# Reading an antibody interface with a Paenibacillus HPr domain-containing protein

The surface that this antibody Fv covers on its target, an HPr domain-containing protein from Paenibacillus, is a largely hydrophobic patch of helices bordered by polar and charged residues in loops and strands. All structures here are computer models, and all effects on binding are predicted from them rather than measured.

Target sequence: MRKESLTVRRQGFHVILAKQFTELAASFASEEIRVVWPARNIISDAKSILGVMALDVSAGDVLELTAEGPEEDRAVEALAALWSEHG

Starting design: VH: QVQLVESGGGVVRPGRSLRLSCAASGFRRSRIGMNWVRQAPGKGLEWVAYIDTSDGEKYYRDSVKGRFTISRDDSKNTLYLQMNSLRTEDTAVYYCARALPFEITPDEHAFTIYVWGLGTTVTVSS VL: DIVMTQSPLSLSVTPGEPASISCRSSQSLLLSAGFSGLDWYLQKPGHSPQLLIYLDSDRFSGVPDRFSGSGSGTEYTLKISRVEAEDVGVYYCMQGTQLPLTFGQGTKLEIK

This is the structural model for those sequences.
Amino acid sequence: MRKESLTVRRQGFHVILAKQFTELAASFASEEIRVVWPARNIISDAKSILGVMALDVSAGDVLELTAEGPEEDRAVEALAALWSEHG
Amino acid sequence: QVQLVESGGGVVRPGRSLRLSCAASGFRRSRIGMNWVRQAPGKGLEWVAYIDTSDGEKYYRDSVKGRFTISRDDSKNTLYLQMNSLRTEDTAVYYCARALPFEITPDEHAFTIYVWGLGTTVTVSS
Amino acid sequence: DIVMTQSPLSLSVTPGEPASISCRSSQSLLLSAGFSGLDWYLQKPGHSPQLLIYLDSDRFSGVPDRFSGSGSGTEYTLKISRVEAEDVGVYYCMQGTQLPLTFGQGTKLEIK
Repeated sequence: MRKESLTVRRQGFHVILAKQFTELAASFASEEIRVVWPARNIISDAKSILGVMALDVSAGDVLELTAEGPEEDRAVEALAALWSEHG
Repeated sequence: QVQLVESGGGVVRPGRSLRLSCAASGFRRSRIGMNWVRQAPGKGLEWVAYIDTSDGEKYYRDSVKGRFTISRDDSKNTLYLQMNSLRTEDTAVYYCARALPFEITPDEHAFTIYVWGLGTTVTVSS
Repeated sequence: DIVMTQSPLSLSVTPGEPASISCRSSQSLLLSAGFSGLDWYLQKPGHSPQLLIYLDSDRFSGVPDRFSGSGSGTEYTLKISRVEAEDVGVYYCMQGTQLPLTFGQGTKLEIK
């Protein structure tokens, strides 16, 4: 299992970012990918647009991205890169 | 994890008032709006009211405007529906409901109700 | 107001067989970027409604993949590939593109 922290710097999962993020996560078909909000004890499926948007995070919140599977490192790296650019 | 529990329903005569409450757990104060949706006995679903959390604007179906008031207390994480001048056609199960706005552009969005409460029954009869 | 019209209003289905429910809107529900503001709900007997499909074709968490949604513009379809006993209830479509949010009349699904 691979983990990485995602710091929310802007508005979090607005619909366009959520669509891009979840489509990218879904391209990793064999990986179980989750977005965890430890401070609120909430876990969302990273492949679900509603799941990530319903977290309703704001600037300053810290999320945990996790992936488990054969390509877990590649999945986390790709999603973290997308997040660093837009999140 | 996320739950909505309504209370305050009952049996009243026409012209009287009731106040419904909806306790929300697992929510934080946010951009996600809250709704009331009702269902008359043996009938379909009917949207009643919405409060926008970003600006506090309130919206009502025409048949309840001027009689019903939606409000929220952020400190208690509670949604309210004040129902005045009740009529027999207001008889229904009332659900509070959380709707996510998918804002695509400033002028374009879609609402999805993704959490429904258990419902509370309001009966208005003489 | 956007009027939502479902058909059929009642279905009786043999277990294991497919089911299809149609929903038509009086105005287009199509939005930018390929989104459609059409959701599907199931209300099982004695329960609150539950979300099945949102934005036309996205399954809500925990919804089995035998449920699928498709459509565009003013015509939308919910399909159940193999009906099971637990699928009994009333199905509603809802448009979320403008207030008031409006629902179809409901389609009651029963097992033969």

Numbering is sequential along each chain. Antibody residues are marked VH or VL, and unmarked residues belong to the target.

At the start, VH L100, VH F102, VH Y114, VL Y54 and VL F60 gather around the helical residue L50, while VL F35 rests against K19. CDR-H1 faces the more polar region around D56, R40 and D61. Each variant is made from the best design so far and compared with it.

## VH P101D

VH P101, in CDR-H3, only grazes M53. Is binding impaired by replacing it with aspartate?

Result: Not at all; it is predicted to be enhanced, and the mutation is carried forward. The aspartate also only grazes M53, but VH R28 now lies against D56 and VH R31 hydrogen-bonds to the Q11 backbone. Replacing the rigid proline may let the loops settle differently, though the local contacts do not explain the gain.

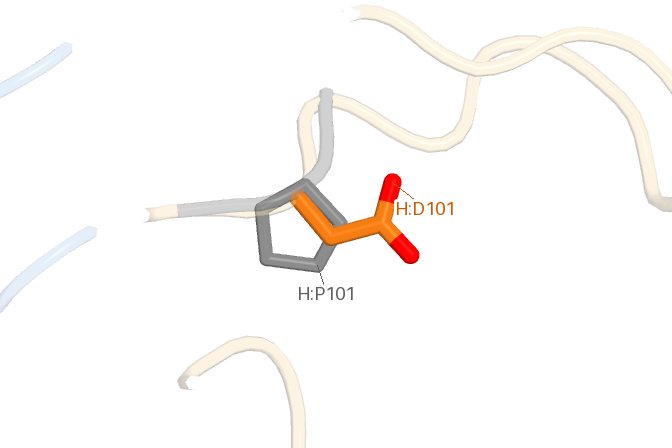
VH P101D, with the old side chain gray and the new one orange; target residues, blue in close-ups, are too distant to appear here. These views use one predicted model apiece and draw its polar contacts as dashes; only those that persist from model to model count as bonds in the text.

## VH I104L

VH I104, also in CDR-H3, makes marginal contact with V15. Relative to the best design so far, would leucine be expected to raise or lower binding?

Result: Neither; it would likely leave binding about the same, so isoleucine stays. Leucine settles against V15 and VH R29 reaches D56, while VH R28 loses its contact with W37 and its hydrogen bond to the D56 backbone. These changes may offset one another.

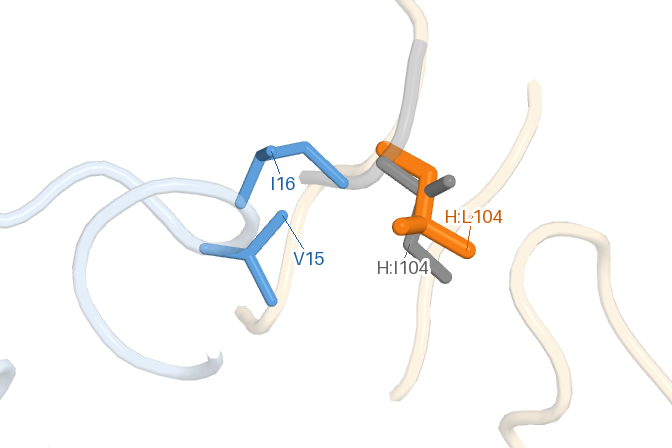
VH I104L beside target residues V15 and I16.

## VH D101Q

Glutamine replaces VH D101, which just brushes M53, with a longer, neutral side chain. Might this variant be expected to bind the target more poorly?

Result: Yes, poorer binding is expected. Glutamine makes no lasting target contact, and VH R28 lets go of W37 and D56. VH I104 gains V15, and VH R29 gains D56 but approaches the like-charged R40. Aspartate's advantage may therefore be indirect, through the arrangement of the loops.

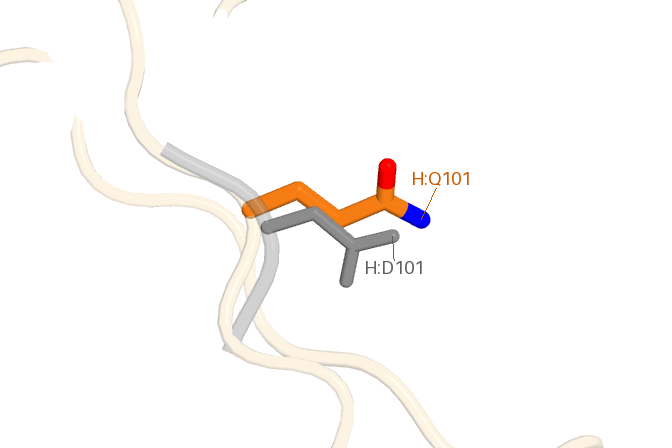
VH D101Q, with no target residue near enough to show.

## VH R31K

VH R31, in CDR-H1, forms a salt bridge with D56 and a hydrogen bond to the Q11 backbone. Is the lysine variant a stronger or weaker binder than the best design so far?

Result: Neither; it is predicted to be about on par, and arginine stays. Lysine keeps the salt bridge and loses the Q11 bond, while its own backbone hydrogen-bonds to D56. Although several other contacts shift, continued engagement of D56 probably makes the swap tolerable.

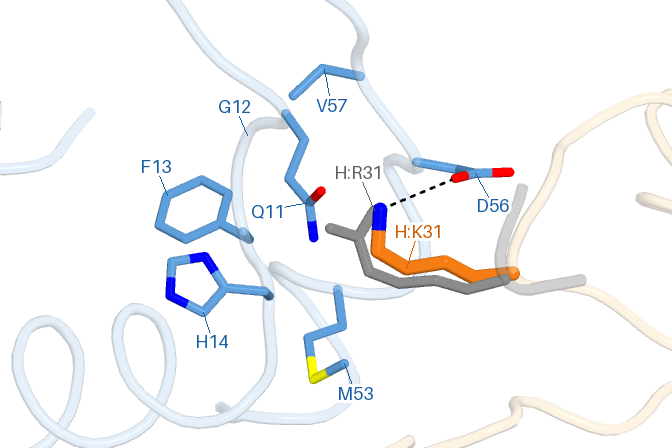
VH R31K with target residues including Q11, F13 and D56.

## VH D101G

Glycine removes the side chain of VH D101, which sits at the fringe of M53. Is binding impaired by this mutation?

Result: Yes, it is predicted to be impaired. The faint M53 contact persists and VH R29 gains D56, but VH R28 moves off W37 and R40 and loses its bond to the D56 backbone. Since glycine and glutamine both fall short, aspartate's charge or short polar side chain may help organize CDR-H3, and it is retained.

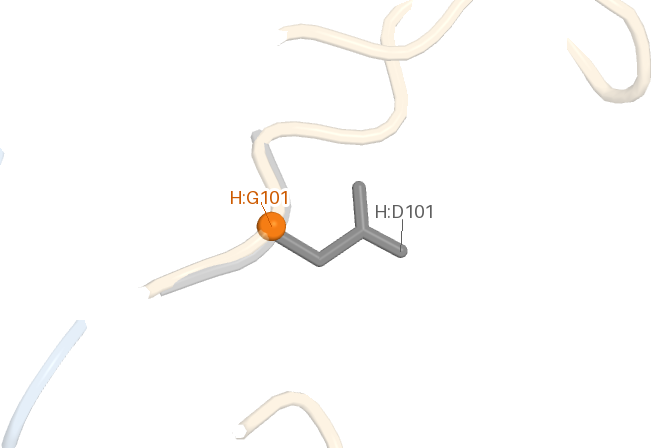
VH D101G, with no target residue within drawing range.

## VH R28H

VH R28 lies against W37 and D56, hydrogen-bonds to S58 and the D56 backbone, and forms a salt bridge with D61. It also sits near the positive R40. Would histidine be expected to raise or lower binding relative to the best design so far?

Result: Neither; binding would likely be about unchanged, and the mutation is not kept. Histidine holds no stable target contact, VH R29 approaches R40, and VH I104 gains V15. The arginine's many contacts apparently bring little net benefit.

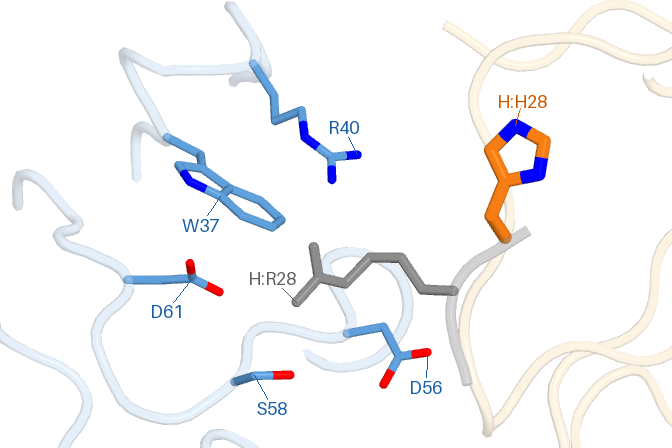
VH R28H with target residues W37, R40, D56, S58 and D61.

## VH F102V

VH F102, in CDR-H3, spans the helical residues V15, L50 and M53. Might a variant with valine here be expected to bind more poorly?

Result: Yes, far poorer binding is expected. Valine still touches V15 and M53 but no longer reaches L50. It is hydrophobic too, so the likely problem is size and shape: a short, branched side chain cannot cover as much of this patch as an aromatic ring.

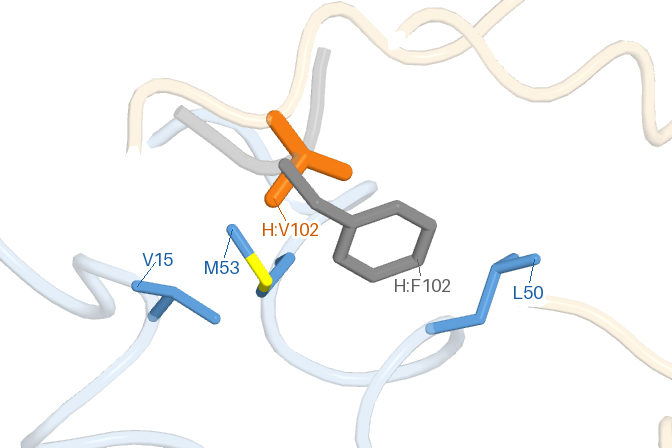
VH F102V with target residues V15, L50 and M53.

## VL Y54W

The framework residue VL Y54 rests against I49 and L50 and hydrogen-bonds to the L50 backbone. Is the tryptophan variant a stronger or weaker binder than the best design so far?

Result: Much weaker, by prediction. The complex cannot be placed reliably, so the new contacts are unknown. The bulkier ring may be unable to reproduce tyrosine's fit and hydrogen bond, but that explanation is tentative.

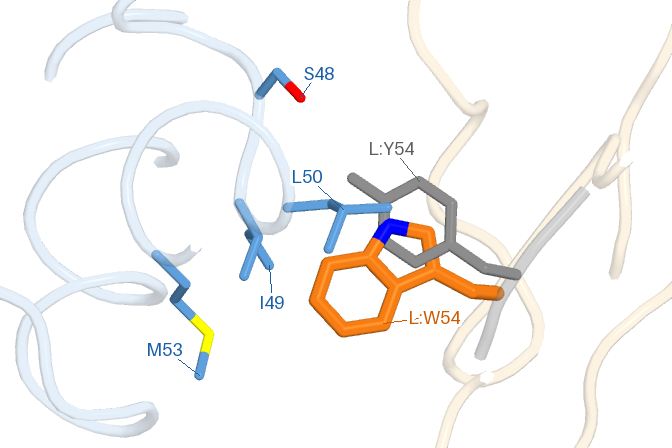
VL Y54W with target residues S48, I49, L50 and M53.

## VH Y114D

VH Y114, in CDR-H3, covers L50 and A54. Is binding impaired by putting aspartate in its place?

Result: Yes, modelled binding is impaired. Aspartate makes no consistent target contact, and the antibody shifts on the target. VL F35 picks up I16, while VH R28 loses W37 and D56. A small charged group is probably a poor substitute for a ring over this nonpolar stretch of helix.

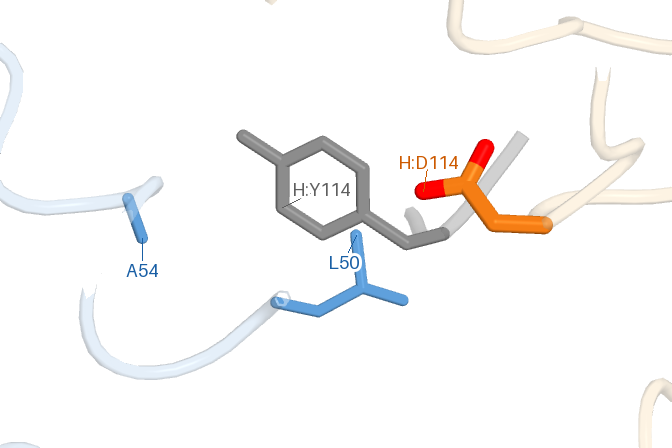
VH Y114D with target residues L50 and A54.

## VL Y54M

Methionine puts a flexible, nonpolar chain where VL Y54 contacts I49 and L50 and bonds to the L50 backbone. Would it be expected to raise or lower binding relative to the best design so far?

Result: Lower it, most likely. Methionine still touches L50 but gives up I49 and the hydrogen bond, which plausibly accounts for the decline. Elsewhere, VH F102 gains I49 and VH I104 gains V15, while VH R28 loses D56.

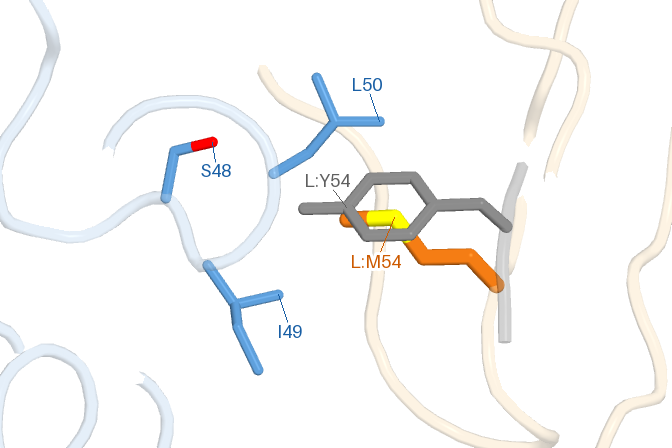
VL Y54M with target residues S48, I49 and L50.

## VL Y54F

Phenylalanine differs only by a hydroxyl from VL Y54, the partner of I49, L50 and the L50 backbone. Might this variant be expected to bind more poorly?

Result: Yes, much poorer binding is expected, and tyrosine stays. The ring still meets I49 and L50, but the hydrogen bond is gone, suggesting that the hydroxyl matters greatly. Methionine also lacks this bond yet suffers less, perhaps because its flexibility allows compensating contacts.

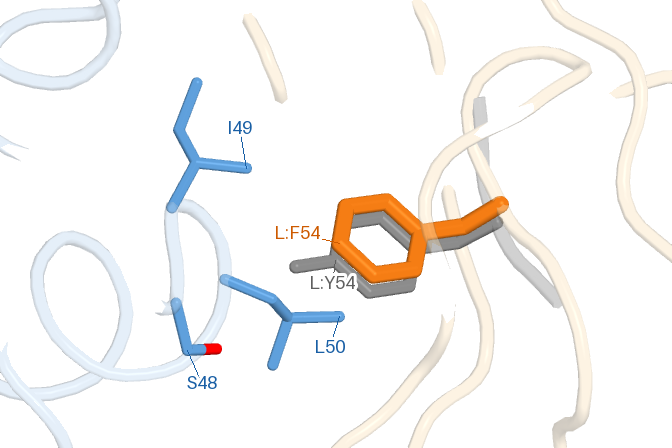
VL Y54F beside target residues S48, I49 and L50.

## VH I104V

Valine trims a carbon from VH I104, which scarcely reaches V15. Is this variant a stronger or weaker binder than the best design so far?

Result: Neither; computed binding is about level, and isoleucine remains. Valine likewise only skims V15. The VL A33 backbone gains a hydrogen bond to K19, and VH R28 loses one to D56. With leucine also tolerated, the exact aliphatic shape seems unimportant here.

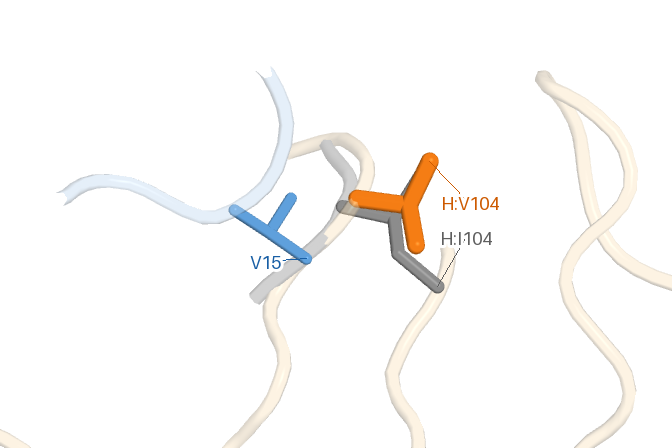
VH I104V beside target residue V15.

## VL S36I

VL S36, in CDR-L1, has no persistent contact with the target. Is binding impaired by the larger, hydrophobic isoleucine?

Result: No; it is predicted to be enhanced, and the mutation joins VH P101D. Isoleucine makes no persistent contact either. VH R28 loses its hold on D56 and VH R29 nears R40, neither of which explains the gain. One possibility is that isoleucine steadies the loop carrying its neighbor, VL F35.

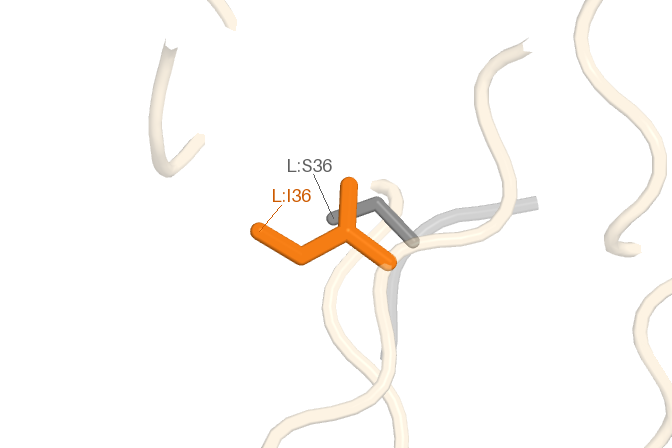
VL S36I, with no target residue close enough to appear.

## VL F35Q

VL F35 now lies against V15, K19 and I49. Would glutamine be expected to raise or lower binding relative to the best design so far?

Result: Lower it, most likely, and by a wide margin. Glutamine only brushes V15 and K19 and loses I49. The flat ring probably suits these nonpolar side chains and the hydrocarbon stem of K19 much better than a polar amide does.

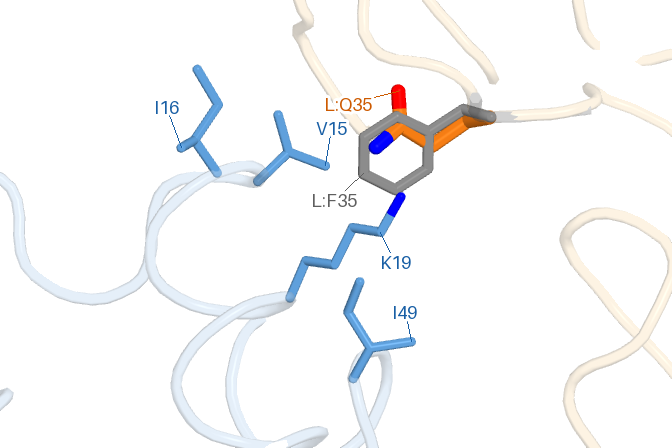
VL F35Q with target residues V15, I16, K19 and I49.

## VH R31S

Serine is small and neutral, whereas VH R31 pairs with the charge of D56 and reaches the Q11 backbone. Might the serine variant be expected to bind more poorly?

Result: No; predicted binding is similar, and arginine is retained. Serine hydrogen-bonds to D56 through both its side chain and its backbone, and VH R29 moves away from R40. These changes may make up for the lost salt bridge and Q11 bond.

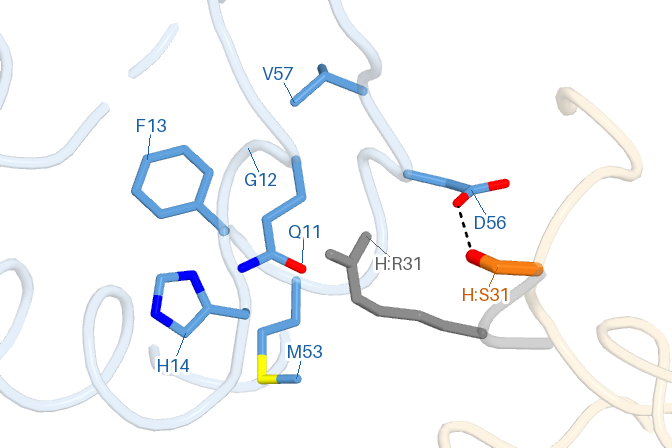
VH R31S with target residues including Q11, M53 and D56.

## VH R28G

In the best design so far, the only notable interaction of VH R28 is its proximity to R40. Is the glycine variant a stronger or weaker binder?

Result: Stronger, by prediction, and the mutation is carried forward. Glycine merely grazes D56. In this design VH R29 engages W37, D56, S58 and D61, although it too lies near R40. Relief of charge repulsion may help, but histidine brought no gain in an earlier background, so glycine's small size or backbone freedom may also matter.

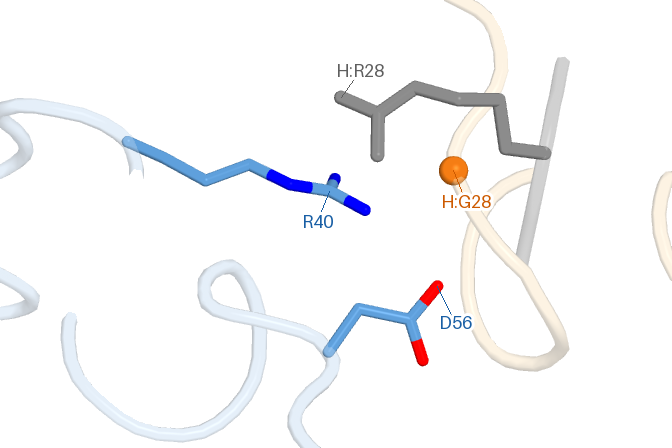
VH R28G with target residues R40 and D56.

## VH R31N

VH R31 now hydrogen-bonds to the backbones of Q11 and F13 and holds D56 through close contact, a backbone hydrogen bond and a salt bridge. Is binding impaired by asparagine?

Result: Yes, it is predicted to be impaired, and arginine stays. Asparagine keeps no stable target contact, VH R29 loses its backbone bond to D56, and VH I104 loses V15. New contacts from VL F35 to I49 and VL Y54 to S48 do not compensate. Unlike lysine and serine, asparagine fails to engage D56, a likely cause, although those variants were made in earlier backgrounds.

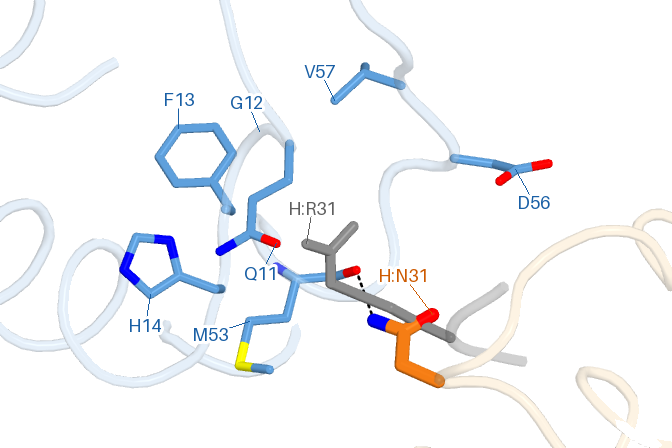
VH R31N with target residues including Q11, F13 and D56.

## VH R28G + VH P101D + VL S36I

This combination is the best design overall, with predicted binding far better than that of the start.

Final design: VH: QVQLVESGGGVVRPGRSLRLSCAASGFGRSRIGMNWVRQAPGKGLEWVAYIDTSDGEKYYRDSVKGRFTISRDDSKNTLYLQMNSLRTEDTAVYYCARALDFEITPDEHAFTIYVWGLGTTVTVSS VL: DIVMTQSPLSLSVTPGEPASISCRSSQSLLLSAGFIGLDWYLQKPGHSPQLLIYLDSDRFSGVPDRFSGSGSGTEYTLKISRVEAEDVGVYYCMQGTQLPLTFGQGTKLEIK

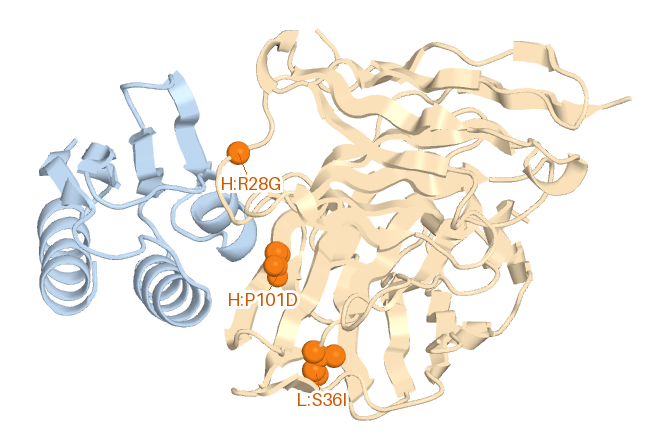
The final complex, with the target pale blue, the antibody pale orange and the side chains that differ from the start as orange spheres.

## What this target wants from a binder

The predictions favor aromatic cover over the helices: VH F102 across V15, L50 and M53, VL F35 against V15 and K19, and VH Y114 over L50 and A54. At VL position 54 they favor tyrosine, which combines ring contact with a hydrogen bond to the L50 backbone. VH L100, VL L55 and VL F60 complete this patch but were not varied, while VH position 104 accepts isoleucine, leucine or valine.

At the polar edge, the predictions favor a residue at VH position 31 that engages D56, by salt bridge or hydrogen bonds. They also favor glycine at VH 28, aspartate at VH 101 and isoleucine at VL 36, which make little or no target contact and probably act through loop shape.

The changes to avoid, by these predictions, are replacing the interface rings with smaller or polar side chains, removing the hydroxyl of VL Y54 or enlarging its ring, exchanging VH D101 for glutamine or glycine, and leaving VH position 31 without a hold on D56.